The surface covered by this nanobody is a largely helical patch on a putative metal-dependent hydrolase from a Bacteroidota bacterium. Small and nonpolar side chains make up much of the patch, alongside a few charged residues and a short loop.

Target sequence: MENIDLLKYPQGRFEYSKTYSSADTRQHIAVITEFPKKLSALAVSLTPEQLEKSYRPGGWNAKQIINHLADSHMNALIRLKLTLTENKPTIKPYDQDGWANLEDGKNTPVAVSLSLIDGIHQKLSLILNTLSETDFQKVYIHPEYNKEFKLEEMIALYAWHGRQHYEHLKIIKNL

Starting nanobody: QVQLQESGGGLVQAGGSLRLSCAASGNTYSINVMGWYRQAPGKEREFVAAIYRSGEPNYADSVKGRFTISRDNAKNTVYLQMNSLKPEDTAVYYCASNYHAYWGQGTQVTVSS

The two are predicted to dock like this:
Amino acid sequence: MENIDLLKYPQGRFEYSKTYSSADTRQHIAVITEFPKKLSALAVSLTPEQLEKSYRPGGWNAKQIINHLADSHMNALIRLKLTLTENKPTIKPYDQDGWANLEDGKNTPVAVSLSLIDGIHQKLSLILNTLSETDFQKVYIHPEYNKEFKLEEMIALYAWHGRQHYEHLKIIKNL
Amino acid sequence: QVQLQESGGGLVQAGGSLRLSCAASGNTYSINVMGWYRQAPGKEREFVAAIYRSGEPNYADSVKGRFTISRDNAKNTVYLQMNSLKPEDTAVYYCASNYHAYWGQGTQVTVSS
């Protein structure tokens, strides 16, 4: 029996408000650094027919997932830079379903978003590899959760987020 | 804006070899990855191999060790050397670029037992 929750969360849900060691955070940074290459290799192995398939009923198709990754990780880069240059900045949330259903979320050729993801992650990697343990403790405020996010948690979240959608694409590949 | 032309398909006995070519023309500066996909009768299209502008290849598990993809950047041409062919490799082979932005017309490969 397929569990719809396993389709949505193939790695399980992200655990918020967890503390991370510096070694854990550095490992998450490595995951972020390697993500575009792994994503590109998986994406090229999908056929046009598979790009139009969804990983679950009511879910996004593979094109929307890849386009969403570009949007989401662009926001990650912005949030990282705000947190490093301001004191406890409040970030602006966005409507990810709304964005995924705009014309570009549905119809951007995947090559375009893959290039954007690669550029975003190169910039992320340059910054992240310079951060100290003190920097990992800096926070931003997410107003929808009314929650402070430490950078160590943001880094873990986006490593998880990339892997989660990578697994959604693997589900589509195996349909 | 980009045209892809495959060649090199044909009939071969099991265990034999073929080399496919895919020549790209038009706005070839925009091509970052080229690849091969195949469709057997009654089956969905499947990935075979791809090669990036850097020369780094990617292969489907079913062809690793038997097929080699390469590229000649001066000729804007990608090659698929297919060795140790099996009847299961019988399909129309399509060249594509930039994650399916452009497709060739396909070339038939038939492997007889």
């Amino acid at each position: 029996m397929e569990n719809i929750d396993l389709l949505k969360y193939p790695q399980g849900r992200f655990e918020y408000s967890k503390t991370y060691s510096s070694a854990d955070t550095r490992q998450h940074i490595a995951v972020i650094t390697e993500f575009p290459k792994k994503l590109s290799a998986l994406a090229v192995s999908l056929t046009p027919e598979q790009l139009e398939k969804s990983y679950r009923p009511g879910g996004w198709n593979a094109k929307q997932i890849i386009n969403h990754l570009a949007d989401s990780h662009m926001n990650a880069l912005i949030r990282l830079k705000l947190t490093l240059t301001e004191n406890k900045p409040t970030i602006k949330p966005y409507d990810q379903d709304g964005w995924a259903n705009l014309e570009d979320g549905k119809n951007t050729p995947v090559a375009v978003s893959l290039s954007l993801i690669d550029g975003i992650h190169q910039k992320l990697s340059l910054i992240l590899n310079t951060l100290s343990e003190t920097d990992f403790q800096k926070v931003y405020i997410h107003p929808e959760y009314n929650k402070e996010f430490k950078l160590e948690e943001m880094i873990a979240l986006y490593a998880w987020h990339g892997r989660q959608h990578y697994e959604h694409l693997k589900i589509i590949k195996n349909l | 804006q980009v045209q892809l032309q495959e060649s090199g398909g044909g009939l071969v006995q099991a265990g034999g070899s073929l080399r496919l070519s895919c020549a790209a023309s038009g706005n070839t500066y925009s091509i970052n990855v080229m690849g091969w996909y195949r469709q057997a009768p009654g089956k969905e299209r499947e990935f075979v191999a791809a090669i990036y502008r850097s020369g780094e290849p990617n292969y489907a598990d079913s062809v690793k060790g038997r097929f080699t993809i390469s590229r000649d950047n001066a000729k804007n041409t990608v090659y698929l050397q297919m060795n140790s062919l099996k009847p299961e490799d019988t399909a129309v082979y399509y060249c594509a670029s930039n994650y399916h932005a452009y497709w060739g017309q396909g070339t038939q490969v038939t492997v007889s037992s």

Every structure and outcome here was computed, and none came from a binding measurement.

In the starting design, binder residues V33, F47, A50 and Y99 gathered around target V44, whose backbone formed a hydrogen bond with binder Y37. The nanobody's CDR2 loop lay along target K37, S40 and A41, while CDR3 reached target P48 and the helix carrying V110, A111 and L114. Framework residues E44 and R45 of the binder formed salt bridges with target K53 and E49, respectively. Each trial mutated the running best nanobody, and its mutations were carried forward only if the variant scored above that design.

## Trial 1: Y52→S

Y52→S, in CDR2, scored below the starting design. The tyrosine had hydrogen-bonded to both the backbone and the side chain of target S40. Serine made no lasting contact, and binder Y99 also lost its bond to S40. Although serine kept a hydroxyl group, it was probably too short to reach the helix.

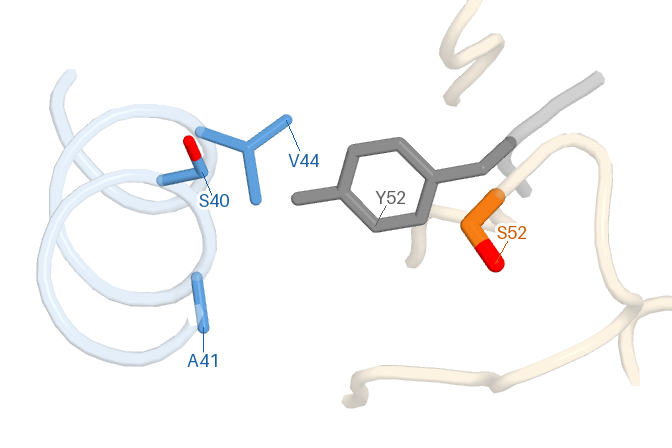
Y52→S beside target S40, A41 and V44, with the old side chain in gray, the new one in orange and target residues in blue. Dashes in these pictures mark polar contacts in a single prediction; only those that persist from model to model count as bonds in the text.

## Trial 2: N58→E + H100→L

Together, N58→E in CDR2 and H100→L in CDR3 scored far below the starting design. Binder N58 had hydrogen-bonded to the backbone of target A41, while H100 had bonded to the backbone of target L46 and rested against T47 and P48. The variant could not be placed reliably on the target, so its contacts were unknown, and neither mutation could be blamed alone.

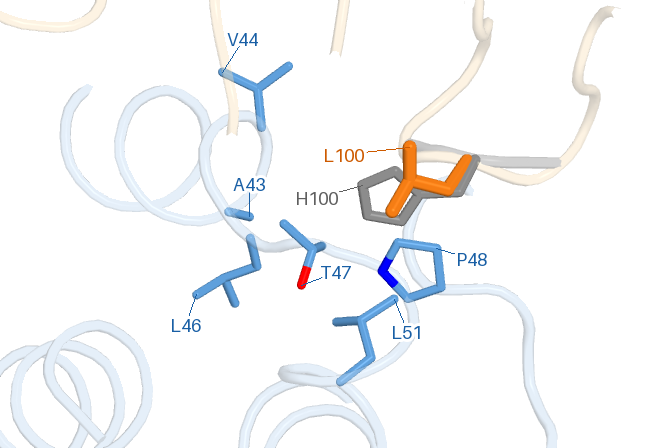
H100→L with target A43, V44, L46, T47, P48 and L51.

## Trial 3: E56→D

The CDR2 mutation E56→D scored level with the starting design, which remained the running best. Aspartate, shorter by one methylene group, preserved the salt bridge to target K37. The flexible lysine could presumably meet an acid of either length.

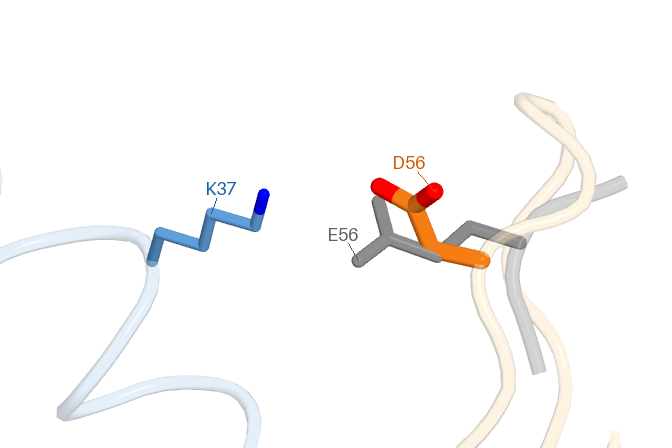
E56→D next to target K37.

## Trial 4: E56→Y

With E56→Y, the nanobody scored below the running best. The salt bridge to target K37 disappeared, and tyrosine found no stable contact in its place. Read beside trial 3, this suggested that negative charge mattered more here than reach.

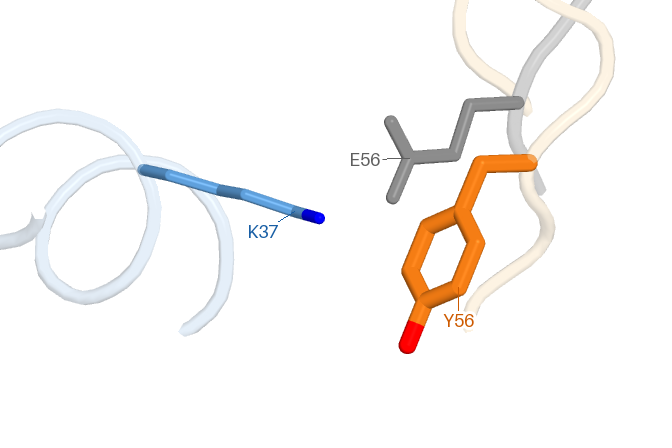
E56→Y next to target K37.

## Trial 5: E56→D + N58→V

The pair E56→D + N58→V scored above the starting design and became the running best. Binder D56 kept the bridge to target K37, while V58 exchanged asparagine's hydrogen bond to the backbone of target A41 for packing against A41 and V44. Binder Y52 and Y99 lost their bonds to the side chain of target S40. Because E56→D alone had made little difference, valine probably supplied the gain by matching a nonpolar stretch of helix.

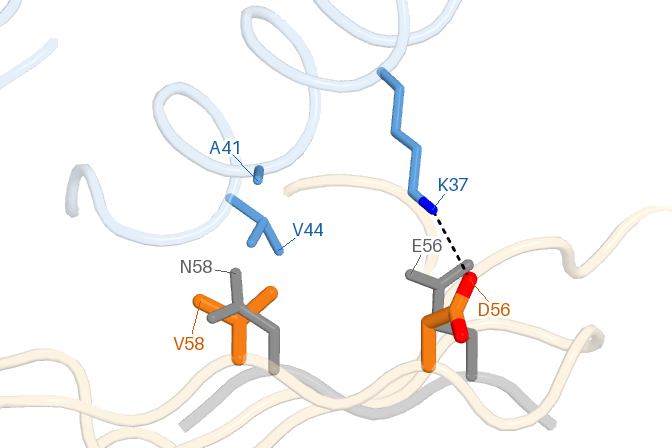
E56→D + N58→V with target K37, A41 and V44.

## Trial 6: H100→N

H100→N scored far below the new running best. Asparagine retained the hydrogen bond to the backbone of target L46 and the contact with P48, but gave up histidine's packing against T47 and L51. Binder V33 settled closer to target V44. The hydrogen bond alone was apparently insufficient, and the broader histidine ring seemed to suit this loop and the helix after it.

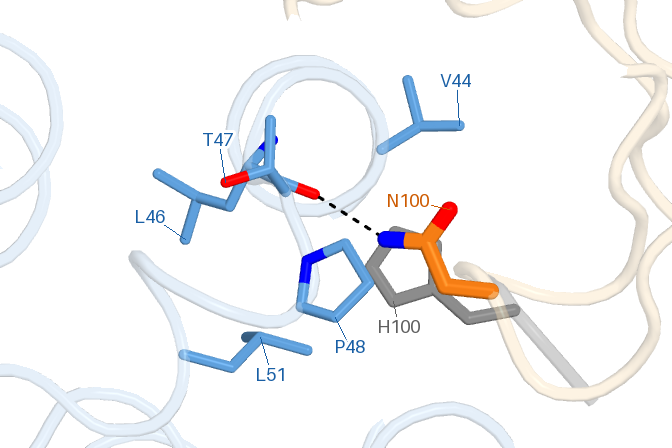
H100→N among target V44, L46, T47, P48 and L51.

## Trial 7: V33→F

In CDR1, V33→F gave a design that scored far below the running best. Valine had only grazed target V44, whereas phenylalanine packed against it, so the contacts did not explain the drop. One possibility was that the large ring crowded the other binder side chains around that residue.

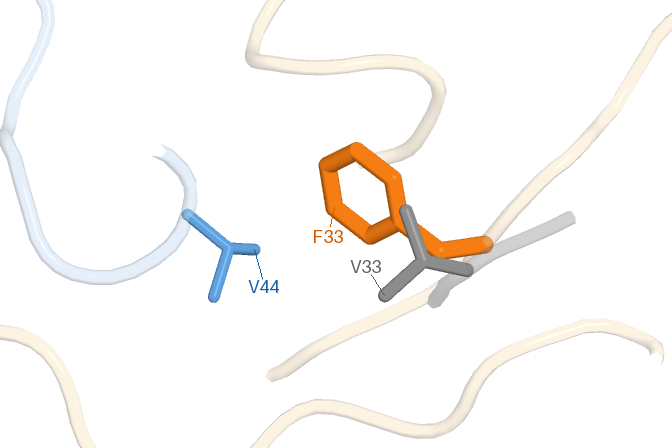
V33→F beside target V44.

## Trial 8: Y99→P

The CDR3 mutation Y99→P scored far below the running best. Tyrosine had spanned two target helices, touching A43 and V44 on one and V110, A111 and L114 on the other. Proline reached only V44. Binder A50 also lost contact with that residue, although binder V33 gained it and Y52 recovered a bond to target S40. Losing the span between helices was the likely cost, and proline may also have distorted the loop.

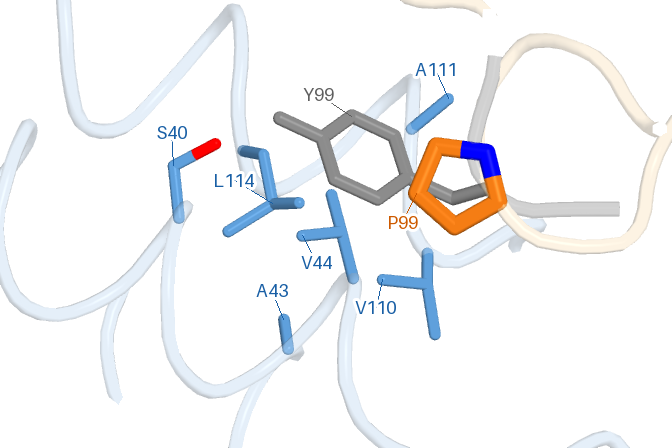
Y99→P with target S40, A43, V44, V110, A111 and L114.

## Trial 9: Y52→N + H100→E

The variant carrying Y52→N + H100→E scored far below the running best. It removed two rings that had each combined packing with a hydrogen bond to the target backbone, one at S40 and the other around L46. No dependable binding arrangement emerged. Smaller polar or charged groups may have covered these surfaces poorly, but their separate effects were unresolved.

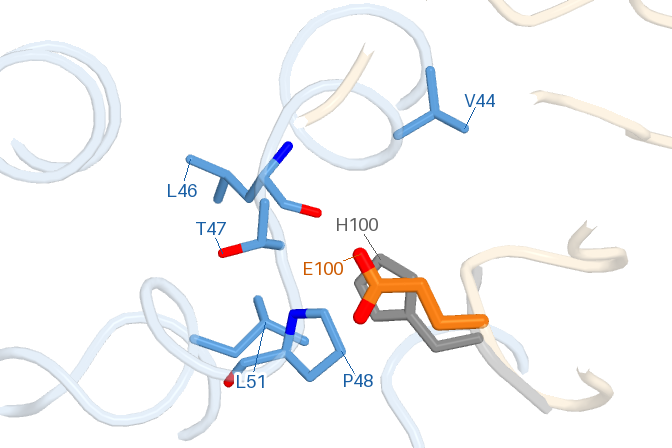
H100→E, with the variant superimposed on the earlier design's pose, near target V44, L46, T47, P48 and L51.

## Trial 10: M34→T

M34→T, in CDR1, scored above the running best and was carried forward. Neither methionine nor threonine touched the target consistently, and binder H100 lost its packing against target L51. The contacts therefore offered no explanation, though an indirect effect on the shape of CDR1 was conceivable.

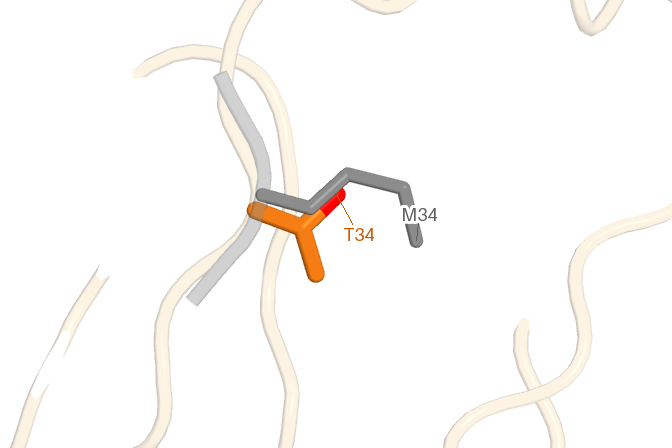
M34→T, with no target residue near enough to be shown.

## Trial 11: Y52→L

Y52→L scored about even with the running best and was not kept. In that design, tyrosine had packed against target S40 and hydrogen-bonded to the backbones of S40 and A41. Leucine simply leaned on A41, while binder H100 regained target L51. Unlike serine, a sizeable nonpolar side chain seemed able to make up for the missing hydrogen bonds.

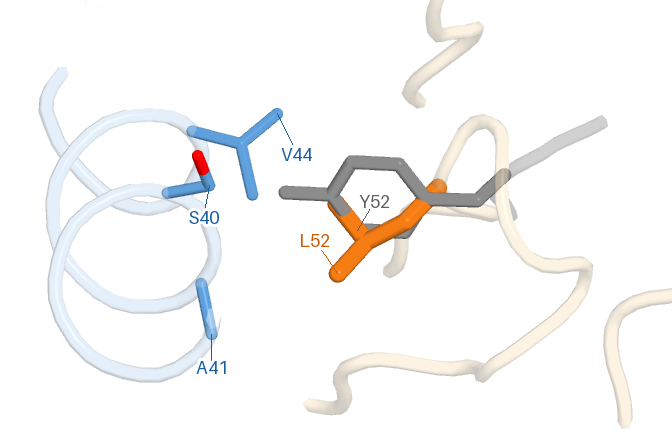
Y52→L beside target S40, A41 and V44.

## Trial 12: V58→T

After V58→T, the design scored below the running best. Valine had fitted against target A41 and V44, but threonine merely brushed V44. The two side chains have nearly the same shape, with a hydroxyl replacing a methyl group, so the result pointed to a preference for nonpolar character at binder position 58.

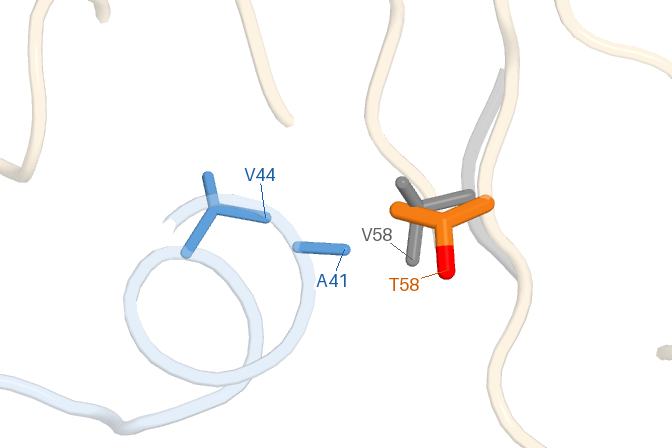
V58→T beside target A41 and V44.

## Trial 13: Y52→H + V58→G

Y52→H + V58→G scored far below the running best. Histidine still touched target S40 but lacked tyrosine's bonds to the backbone, and glycine left no side chain to cover target A41 and V44. Binder H100 regained target L51. Weakening two CDR2 contacts at once probably loosened the loop's modelled hold on the helix, though the share of each mutation was unknown.

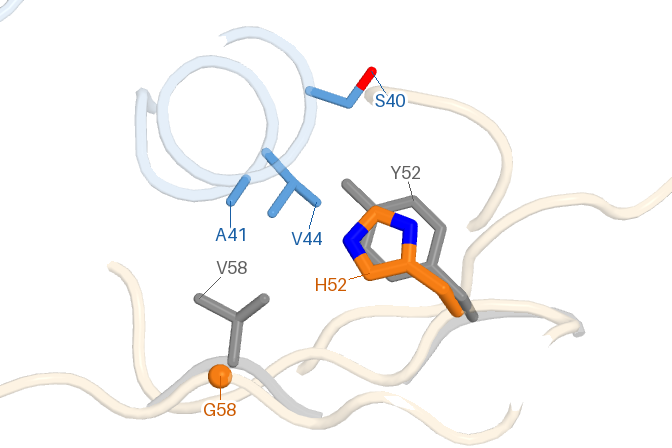
Y52→H + V58→G with target S40, A41 and V44.

## Trial 14: A50→V + V58→I

Enlarging two CDR2 side chains through A50→V + V58→I produced a variant that scored far below the running best. Binder V50 still met target V44, but I58 retained only target A41. Elsewhere, binder F47 lost target V44, and binder Y52 lost its packing and backbone bond at target S40. These wider losses suggested that the combined bulk displaced neighbours in an already snug region.

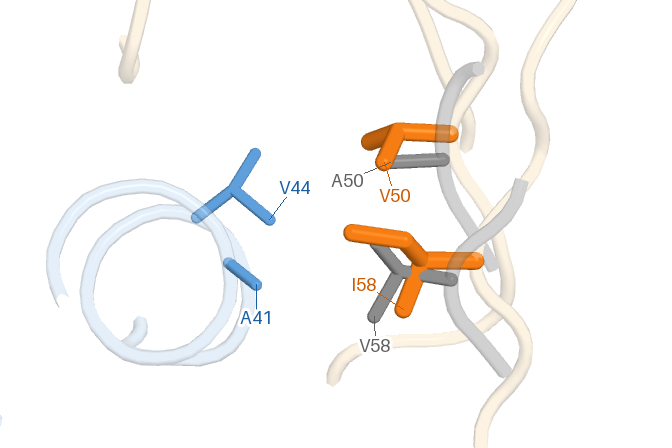
A50→V + V58→I beside target A41 and V44.

## Trial 15: Y52→F

Y52→F scored above the running best and took its place. Removing the hydroxyl eliminated the hydrogen bonds to the target backbone, but the ring now lay against target A41 and V44 as well as S40. Freed from positioning a polar group, it may have settled more fully onto the helix. With serine below tyrosine and leucine level with it, nonpolar coverage appeared to be the useful property here.

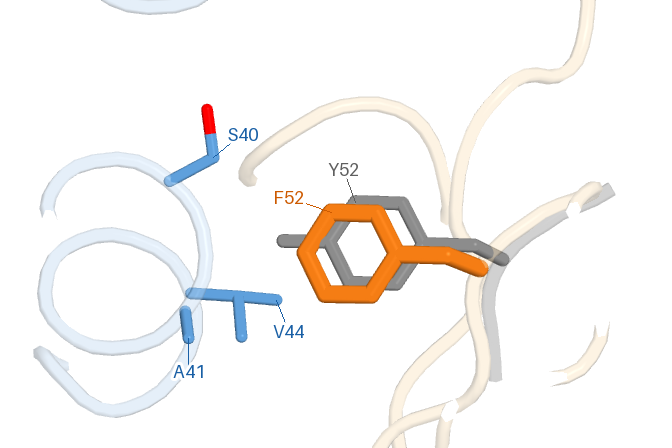
Y52→F beside target S40, A41 and V44.

## Trial 16: V33→S + Y99→D

The combination V33→S + Y99→D scored far below the running best. Serine only skimmed target V44, where valine had packed. Aspartate replaced tyrosine's broad contact across two helices with glancing contacts at target P109 and A111. A new hydrogen bond between binder N32 and target S115 did not compensate. Both mutations set small polar groups against a nonpolar surface, a plausible cause, though neither was tested alone.

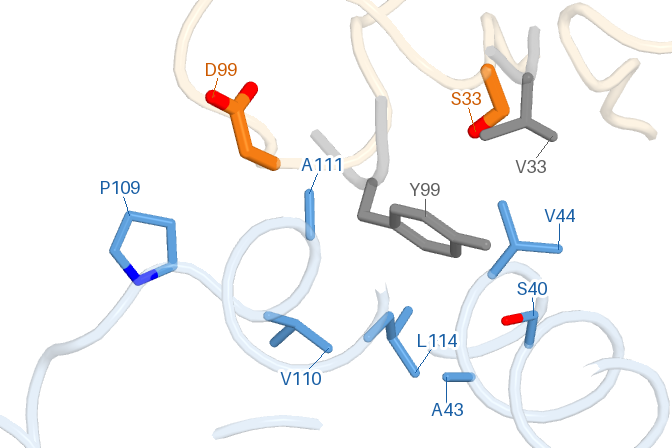
V33→S + Y99→D with target S40, A43, V44, P109, V110, A111 and L114.

## Trial 17: T28→V + Y29→S

T28→V + Y29→S, both in CDR1, scored on a par with the running best and were not carried forward. Neither position made persistent contact with the target before or after mutation. Binder V33 lost its packing against target V44, with no evident net cost.

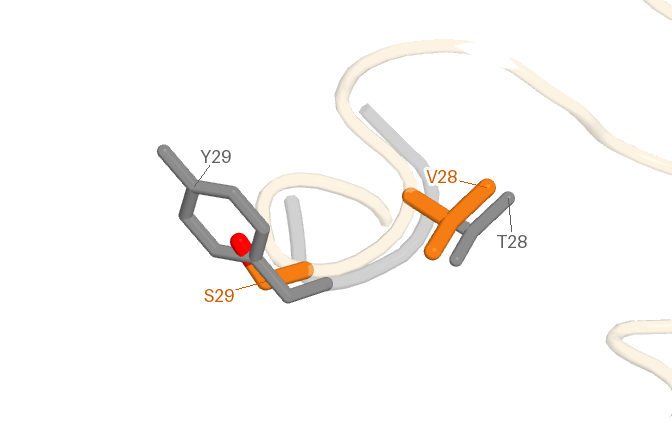
T28→V + Y29→S, with no target residue near enough to be shown.

## Trial 18: Y29→S

On its own, Y29→S scored much the same as the running best, which stayed in place. Neither tyrosine nor serine engaged the target steadily, which probably explained why so large a change in size was tolerated.

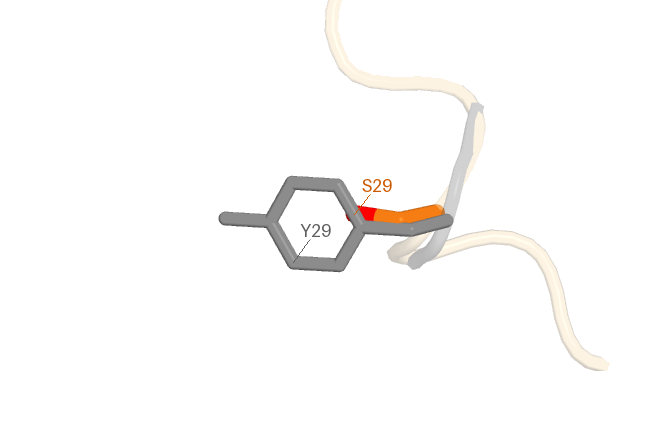
Y29→S, with no target residue close enough to appear.

## What the predictions favored

The best design overall came from trial 15. It carried M34→T + Y52→F + E56→D + N58→V, scored far above the starting nanobody and had a confidently predicted interface.

Final nanobody: QVQLQESGGGLVQAGGSLRLSCAASGNTYSINVTGWYRQAPGKEREFVAAIFRSGDPVYADSVKGRFTISRDNAKNTVYLQMNSLKPEDTAVYYCASNYHAYWGQGTQVTVSS

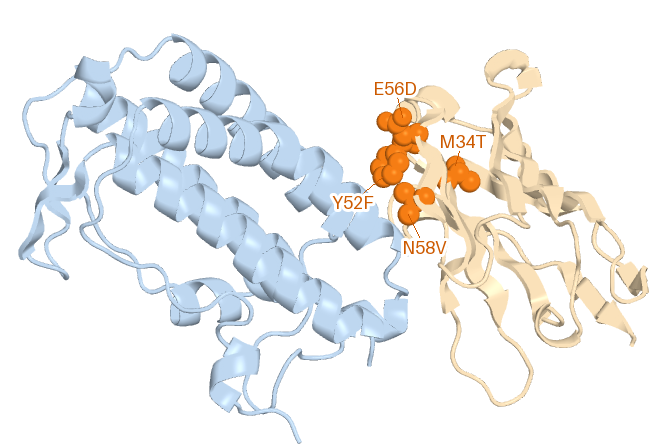
The final complex, with the target in pale blue, the binder in pale orange and the side chains that differ from the start as orange spheres.

The predictions favored a close nonpolar fit around target A41 and V44, supplied by binder V33, F47, A50, F52 and V58. Among the residues tried, phenylalanine did best at binder position 52 and valine at 58. In CDR3, the preferred side chains were rings: Y99 to span two target helices, and H100 to bond to the backbone of target L46 while covering T47, P48 and L51. Threonine was favored at binder position 34, for reasons the contacts did not reveal.

Around this core, the models preferred an acid of either length at binder position 56, opposite target K37. The final design also kept the framework contacts of binder Y37, E44, R45 and W103 with target V44, K53, E49 and P48, respectively, although no mutation tested them.

The changes to avoid, on these predictions, were removing the charge at binder position 56, making 58 polar, shrinking 52 to serine, replacing the rings at 99 or 100 with smaller side chains, and adding bulk at 33 or at 50 and 58 together.